# Shaping a minibinder for a DUF317 protein

The target is a DUF317 domain-containing protein, and the sequence used here may be just one domain of it. The site is a stretch of strands, bordered by loops and a short helix, that mixes hydrophobic, polar and charged side chains.

Target sequence: MATERNIRTNFAFHPPEGDGGAWHATLVSLERALREGFPDPTIGHRRSGVHEMTVLDFEIELAPDVWLDGTAAITEPDYAYITLTDVTADEAGAFAVWLRDSFAPAPDLVRFVSSLAMANGEDTSSPLPVEGDREDIGALLRRHLDAFDY

Starting minibinder, 79 residues: MEKLKENILRDLLMVVYQARMEKKTVVVALWKDEDGDDATVTFRLHPDDPNIVDVEIVLLGETYRFRANLKNLKRPRRR

Backbone model:
Amino acid sequence: MATERNIRTNFAFHPPEGDGGAWHATLVSLERALREGFPDPTIGHRRSGVHEMTVLDFEIELAPDVWLDGTAAITEPDYAYITLTDVTADEAGAFAVWLRDSFAPAPDLVRFVSSLAMANGEDTSSPLPVEGDREDIGALLRRHLDAFDY
Amino acid sequence: MEKLKENILRDLLMVVYQARMEKKTVVVALWKDEDGDDATVTFRLHPDDPNIVDVEIVLLGETYRFRANLKNLKRPRRR
């Protein structure tokens, strides 16, 4: 049996449409949550042309020797958007579960989209399930990626 | 220029998603280079190939262009 390779792509996570403030988040609260949730994160602030705002760049360790990079844009009253660059479904799933369960104030407040889906013409994000552990969500994200030719 | 391109690529997914939500194929915004100078950045989404975004940077009177492919975005790991 051949071992399948994990597809790597970008993922984005955001609150429900029309409720962009639902996480009640700031860059300060996200930075604090990242420092509480992951060992030794690298965090920096940068000006971005996206909405002419400051964004938070981060690098976190999901598991021993498993790192990912992301960027977050959060501004009041109604905008939050977190991207992960060049990740597998399992990596994105681990982050998504943390976001749903440890950062968002309720488990039904996370939507996701991937670069692969967008590259295949998908215009909308999908809801993240309110239940499921890292393995369950990783499998869901793998199915999401497998629905699109790479 | 290398850092500016890197920062633009970090933000690319946000730019594309926003443009699609707004039904736009062109986005223009300002980024800062390493020296603090304003760079006008134009993103052109390709309706015929949704993987492709053409990026034009105008900085200090000079024009730079590159093409990004949403399937191939990569960042170096940092530690």

The structures and binding changes described here are computed predictions, not laboratory observations. The trials form a ranked series of variants, each making two replacements in the best design so far. Every replacement is in the binder, and each outcome belongs to the pair.

## The binder's strand and tail loop

Trial 1 combines Trp31→Thr and Leu73→His, and the variant's predicted affinity for the target decreases. On the binder's first strand, Trp31 lies against the target's Ser48 and Gly49, whereas threonine only grazes Gly49. In the tail loop, histidine gives up leucine's contact with target Asn10. Lost surface at either position could explain the drop, and neither replacement stays.

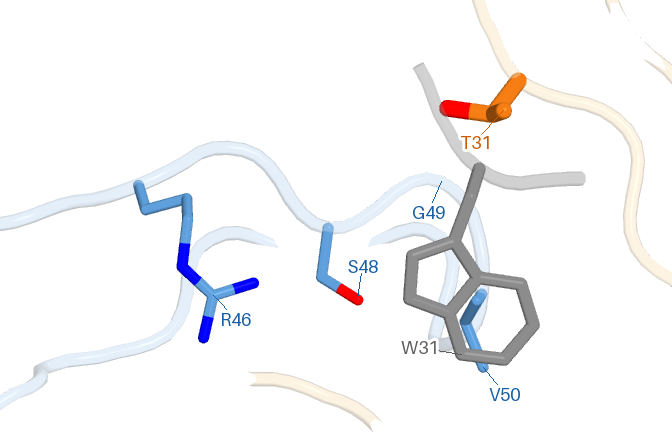
Trp31→Thr beside target Ser48 and Gly49, with the old side chain in gray, the new one in orange and target residues in blue. Only one of the repeated predictions is pictured each time, with dashes for its possible hydrogen bonds; the text counts only contacts that most of the models share.

Trial 2 makes Leu30→Arg and Arg77→Lys. Judged against the starting design, its modelled hold on the target is firmer, and both replacements carry forward. Arg30 comes within reach of the target's Glu52, a plausible charge match, though contact is faint. Lys77 lets go of target Trp67, while binder Leu70 and Arg75 gain hydrogen bonds to target Asn10 and Thr85, respectively. The benefit may be partly indirect.

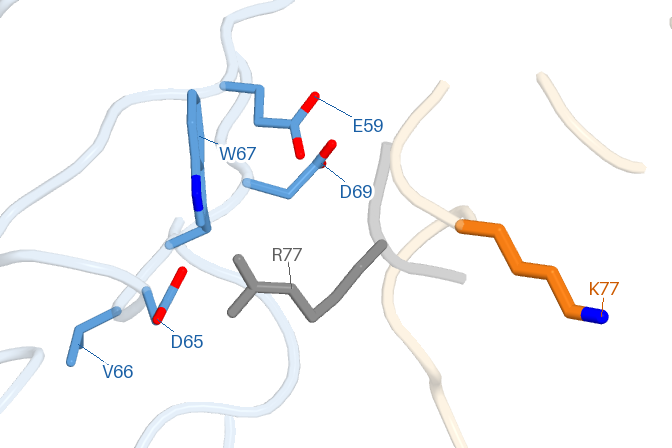
Arg77→Lys, with target Glu59, Trp67 and Asp69.

Trial 3 brings Met14→Asn and Leu70→Tyr, which I'd call neutral for predicted binding, so neither is kept. On the binder's first helix, Asn14 retains methionine's contacts with target Val50 and Tyr81, trading Ala73 for a hydrogen bond to Tyr79. Tyr70 loses the backbone bond to target Asn10 but reaches Met118 and Ala119. These exchanges may roughly cancel.

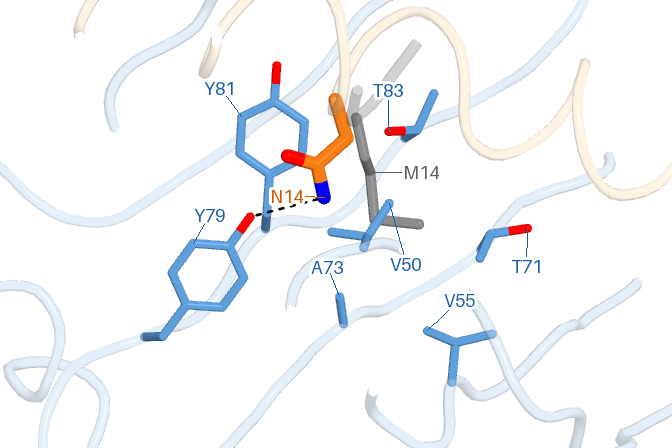
Met14→Asn among target Val50, Ala73, Tyr79 and Tyr81.

Carrying Leu70→Glu and Arg79→Asn, the modelled complex in trial 4 appears less stable than with the best design so far. Glu70 hydrogen-bonds to target Ser115 in place of Asn10, while binder position 79 has no lasting partner before or after. Perhaps the new bond fails to repay the cost of drawing a charged group out of water.

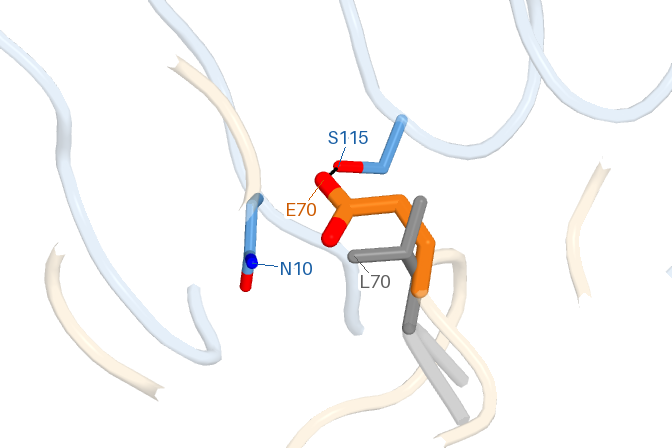
Leu70→Glu, with target Asn10 and Ser115.

## The binder's helix and its flanking loops

Trial 5 pairs Leu13→Ile with Arg75→Trp, and computed affinity increases, making this the best design so far. Leu13 touches target Asn10, Phe11 and Thr83; isoleucine keeps Thr83 and meets Ser115 and Met118 on the target's helix. Branching closer to the backbone may suit this space between strand and helix. Trp75 rests on target Thr85, giving up arginine's hydrogen bonds and salt bridge but also removing a positive charge near target Arg8.

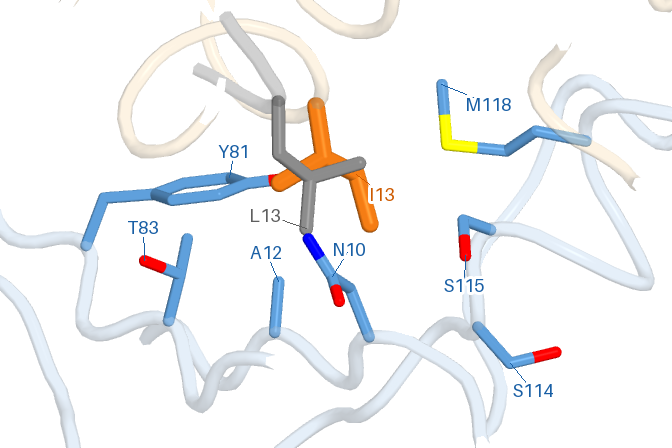
Leu13→Ile among target Asn10, Thr83, Ser115 and Met118.

Trial 6 tries Met21→Lys and Trp75→Arg. Against the best design so far, the predicted hold is neither firmer nor looser, so the pair is set aside. Lys21 turns a glancing contact with target Glu17 into a salt bridge. Arg75 pairs with target Asp69 but again sits near the like-charged Arg8. Added salt bridges need not bring a net gain, since water also solvates these charges well.

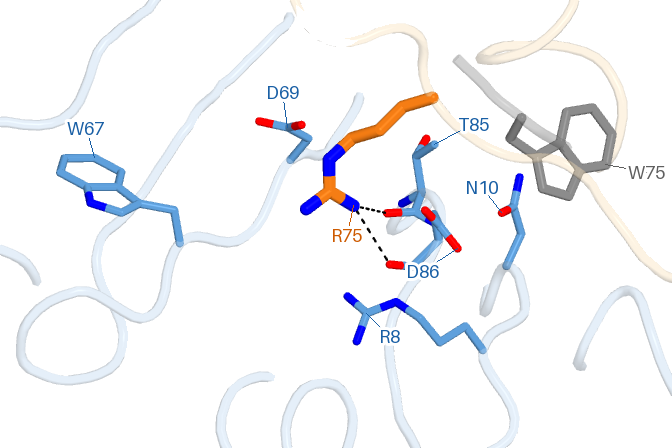
Trp75→Arg, with target Arg8, Asp69, Thr85 and Asp86.

In trial 7, I'd call Lys71→Ile with Trp75→Thr neutral for modelled binding, and neither carries forward. Ile71 keeps target Ala119 and Tyr150 but loses Leu116 and a hydrogen bond to the Asp149 backbone. Thr75 leans on target Thr85 as tryptophan does, suggesting that this contact needs no large ring.

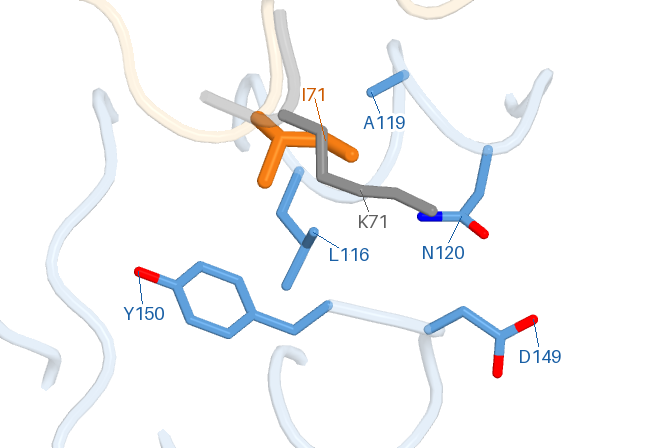
Lys71→Ile near target Leu116, Ala119, Asp149 and Tyr150.

With Met14→Phe and Pro50→Leu, trial 8's computed complex appears less stable. Phe14 keeps methionine's partners and adds target Thr71, Ala72 and Ala73, yet binder Ile13 loses touch with target Ser115 and Met118. In a binder loop, Leu50 holds target Ala119 but drops Gly121. The rigid ring may nudge the helix out of place, or the loop may miss proline's stiffness.

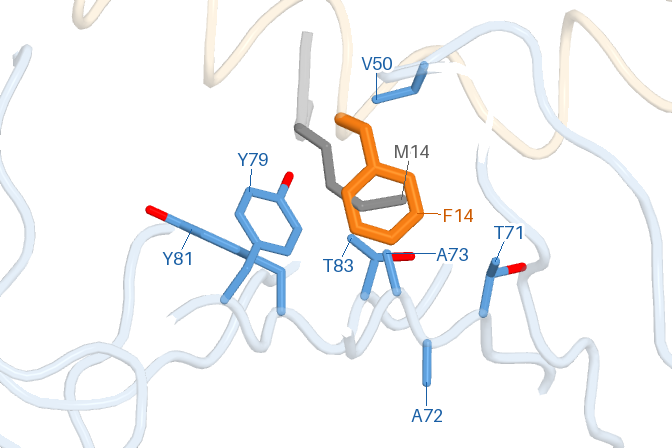
Met14→Phe among target Val50, Thr71, Ala73 and Tyr81.

Trial 9 makes Ile13→Tyr and Trp31→Ser, and predicted affinity falls sharply. Tyr13 hydrogen-bonds to target Asn10 but abandons Thr83 and Met118. Ser31 replaces tryptophan's packing against target Ser48 and Gly49 with a hydrogen bond to the Gly49 backbone. The whole binder shifts, plausibly because one side chain is too bulky for its place and the other too small.

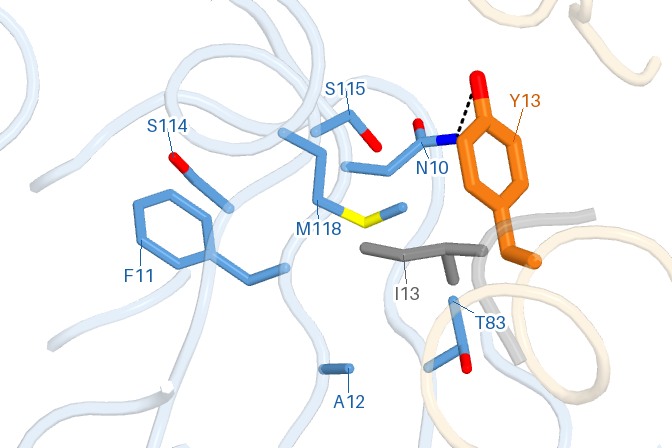
Ile13→Tyr, with target Asn10, Thr83, Ser115 and Met118.

## Polar positions along the binder's helix

Trial 10 introduces Arg10→Lys and Trp31→Tyr. Compared with the best design so far, its expected grip is looser. The salt bridge from binder position 10 moves from target Asp69 to Asp57, placing lysine near the target's positive Arg46. Tyr31 still covers target Ser48 and Gly49, but binder Arg30 loses its backbone hydrogen bond to Gly49. Either repulsion or poorer strand pairing could be responsible.

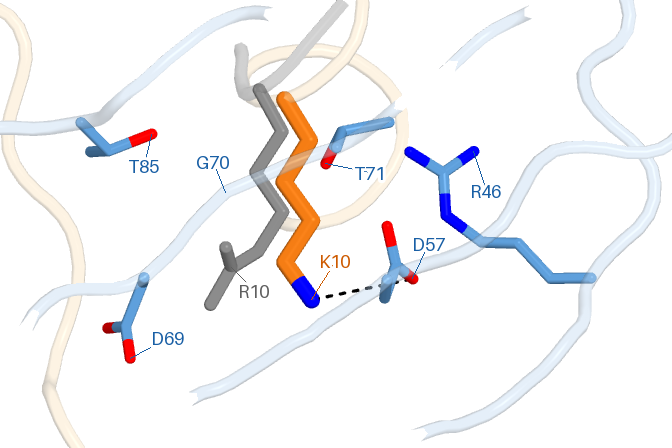
Arg10→Lys, with target Arg46, Asp57 and Asp69.

Trial 11 has Arg20→Asp and Lys71→Arg, a pair I'd call neutral for predicted binding, and it is not kept. Arg20 bonds to the backbones of target Met118 and Glu122 and forms a salt bridge with Asp123, while aspartate only skims them. Arg71 retains just a light touch on target Ala119, and the binder repositions. The contacts don't explain why these losses cost so little.

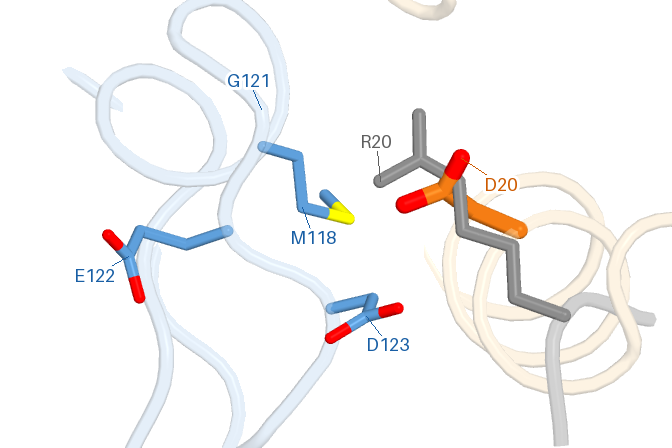
Arg20→Asp beside target Met118, Glu122 and Asp123.

Carrying Gln18→Met and Trp75→Gln, the modelled complex in trial 12 appears far less stable. Gln18 hardly engages the target, whereas methionine meets its His51, Met53 and Tyr81. Gln75 moves from target Thr85 to Asp86. Meanwhile binder Asn7, Asp11 and Ile13 lose packing against target Arg46, Val50 and Met118, respectively, so the new contacts may come at the expense of the helix's fit.

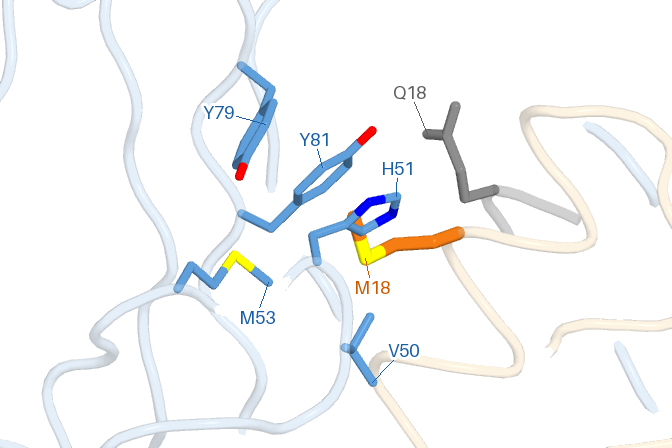
Gln18→Met, with target His51, Met53, Tyr79 and Tyr81.

Trial 13 combines Arg20→Asn and Leu70→Trp, and computed affinity drops steeply. Asn20 loses arginine's hydrogen bonds and salt bridge. Trp70 keeps target Met118 and Ala119 and adds Ser115 and a backbone bond to Asn10, while binder Ile13 and Val16 lose contacts with the target's helix. Since trial 11 tolerates losing Arg20, crowding by tryptophan is a reasonable suspect, though it is never tested alone.

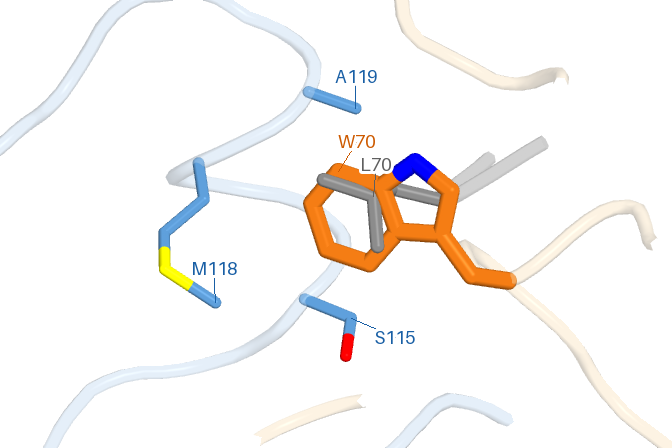
Leu70→Trp beside target Ser115, Met118 and Ala119.

## The hydrophobic contacts and their rim

Trial 14 makes Ile13→Leu and Trp31→Phe. Judged against the best design so far, the predicted hold is looser. Leucine reaches the same target residues as isoleucine: Thr83, Ser115 and Met118. Phe31 keeps target Gly49 but slides from Ser48 to Val50, which binder Asp11 no longer touches. Both replacements preserve chemical character, so exact shape seems to matter in at least one place.

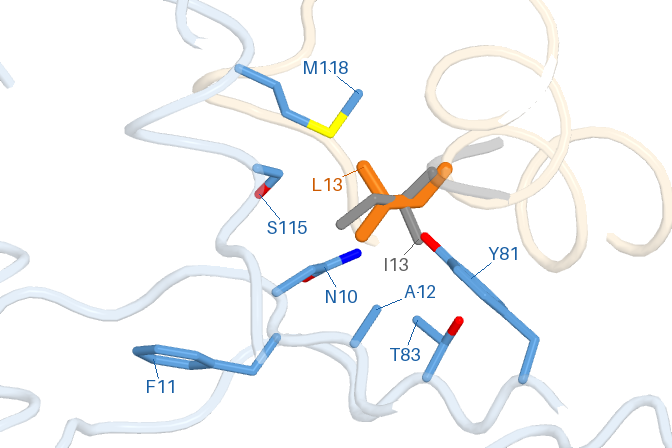
Ile13→Leu among target Thr83, Ser115 and Met118.

Trial 15 brings Met21→Lys and Leu73→Glu, which I'd call a winner for predicted binding, and both carry forward. Their own contacts offer little explanation. Lys21 only brushes target Glu17, much as methionine does, and Glu73 loses leucine's faint contact with target Asp86. The gain may be indirect, as binder Ile13 picks up target Phe11 and binder Tyr17 settles against target Met118 and Thr124.

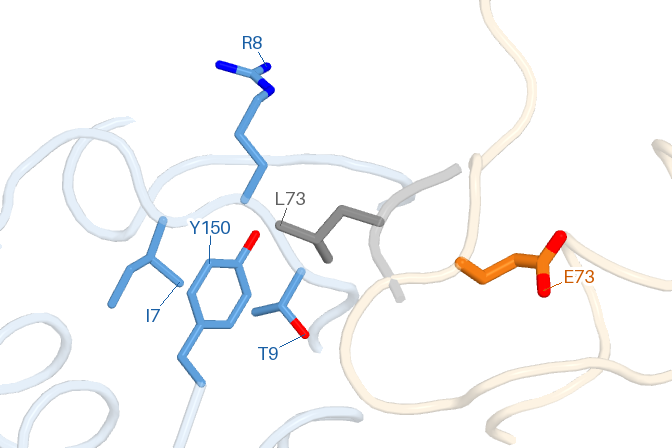
Leu73→Glu, with target Ile7, Arg8, Thr9 and Tyr150.

With Leu70→Phe and Trp75→Arg, trial 16's computed complex appears less stable than with the best design so far. Phe70 adds target Ser115 to leucine's partners, but binder Ile13 loses target Met118. Arg75 finds no consistent partner, where tryptophan touches target Asn10 and Asp86. Disturbed packing at the target's helix and a looser tail are both possible causes.

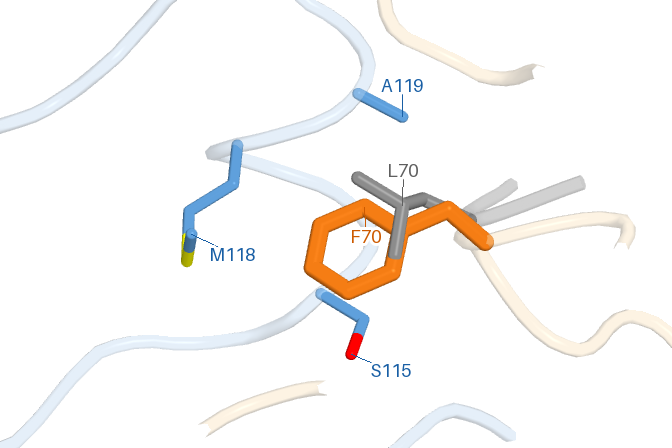
Leu70→Phe beside target Ser115, Met118 and Ala119.

Trial 17 pairs Asn51→Ala with Trp75→Arg, and predicted affinity is maintained, so neither is adopted. Ala51 sits against target Ala119 and forms a backbone hydrogen bond with it, where asparagine makes only slight contact. Arg75 exchanges target Asn10 and Asp86 for Thr85. As in trial 6, the design seems able to do without tryptophan here.

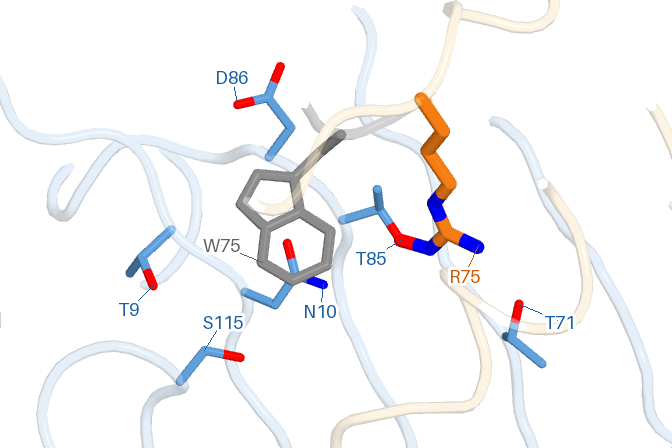
Trp75→Arg, with target Asn10, Thr85 and Asp86.

Trial 18 tries Trp31→Lys and Lys32→Asp. Against the best design so far, the modelled hold is far looser. Asp32 adds a salt bridge to the existing contact with target Arg47. Lys31 hydrogen-bonds to target Ser48, but it sacrifices the ring's packing and puts a positive charge near target Arg46. Those costs probably outweigh the new charge pair.

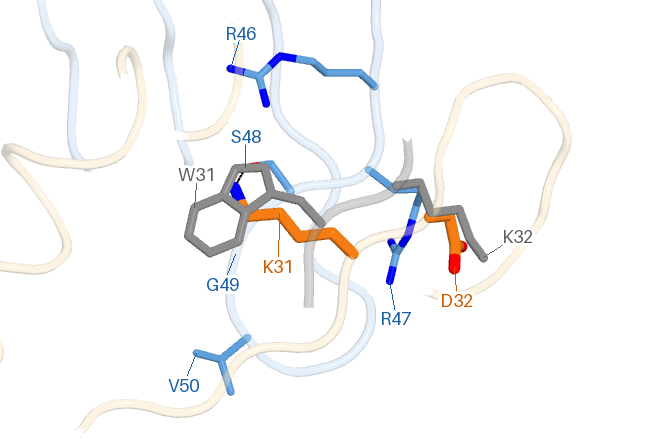
Trp31→Lys and Lys32→Asp, with target Arg46, Arg47, Ser48 and Gly49.

## The whole interface

The best design overall comes from trial 15 and is predicted to bind far better than the start. It carries Leu13→Ile, Met21→Lys, Leu30→Arg, Leu73→Glu, Arg75→Trp and Arg77→Lys.

Final sequence: MEKLKENILRDLIMVVYQARKEKKTVVVARWKDEDGDDATVTFRLHPDDPNIVDVEIVLLGETYRFRANLKNEKWPKRR

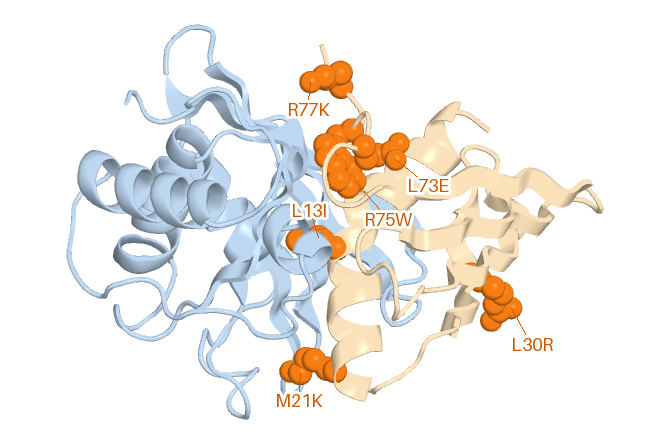
The final complex, with the target in pale blue, the binder in pale orange and side chains that differ from the start as orange spheres.

The predictions favor a binder helix that lays medium-sized hydrophobic side chains across the target's strands. Binder Ile13 fits between target Thr83 and Met118, Met14 meets target Val50 and Tyr81, and Tyr17 extends the patch toward target Val113. Variants with aromatic rings at binder position 13 or 14 fare worse. Complementary charges surround this patch: binder Arg10, Asp11 and Arg20 pair with target Asp69, Arg46 and Asp123, respectively, although Arg20 appears replaceable in one pairing.

On the binder's strand, the predictions favor Trp31 against target Ser48 and Gly49, with Arg30 bonding to the target's Gly49 backbone and Glu52. Every variant that replaces Trp31 loses ground, even with another aromatic. Each has a second replacement, but this is the most consistent pattern in the series.

In the binder's tail, leucine at position 70 suits target Met118 and Ala119. A tyrosine variant holds level, while those with glutamate, phenylalanine or tryptophan fall behind. Binder positions 71 and 75 seem more forgiving. Above all, the predictions argue against adding a contact at the cost of the helix's packing or the Trp31 ring.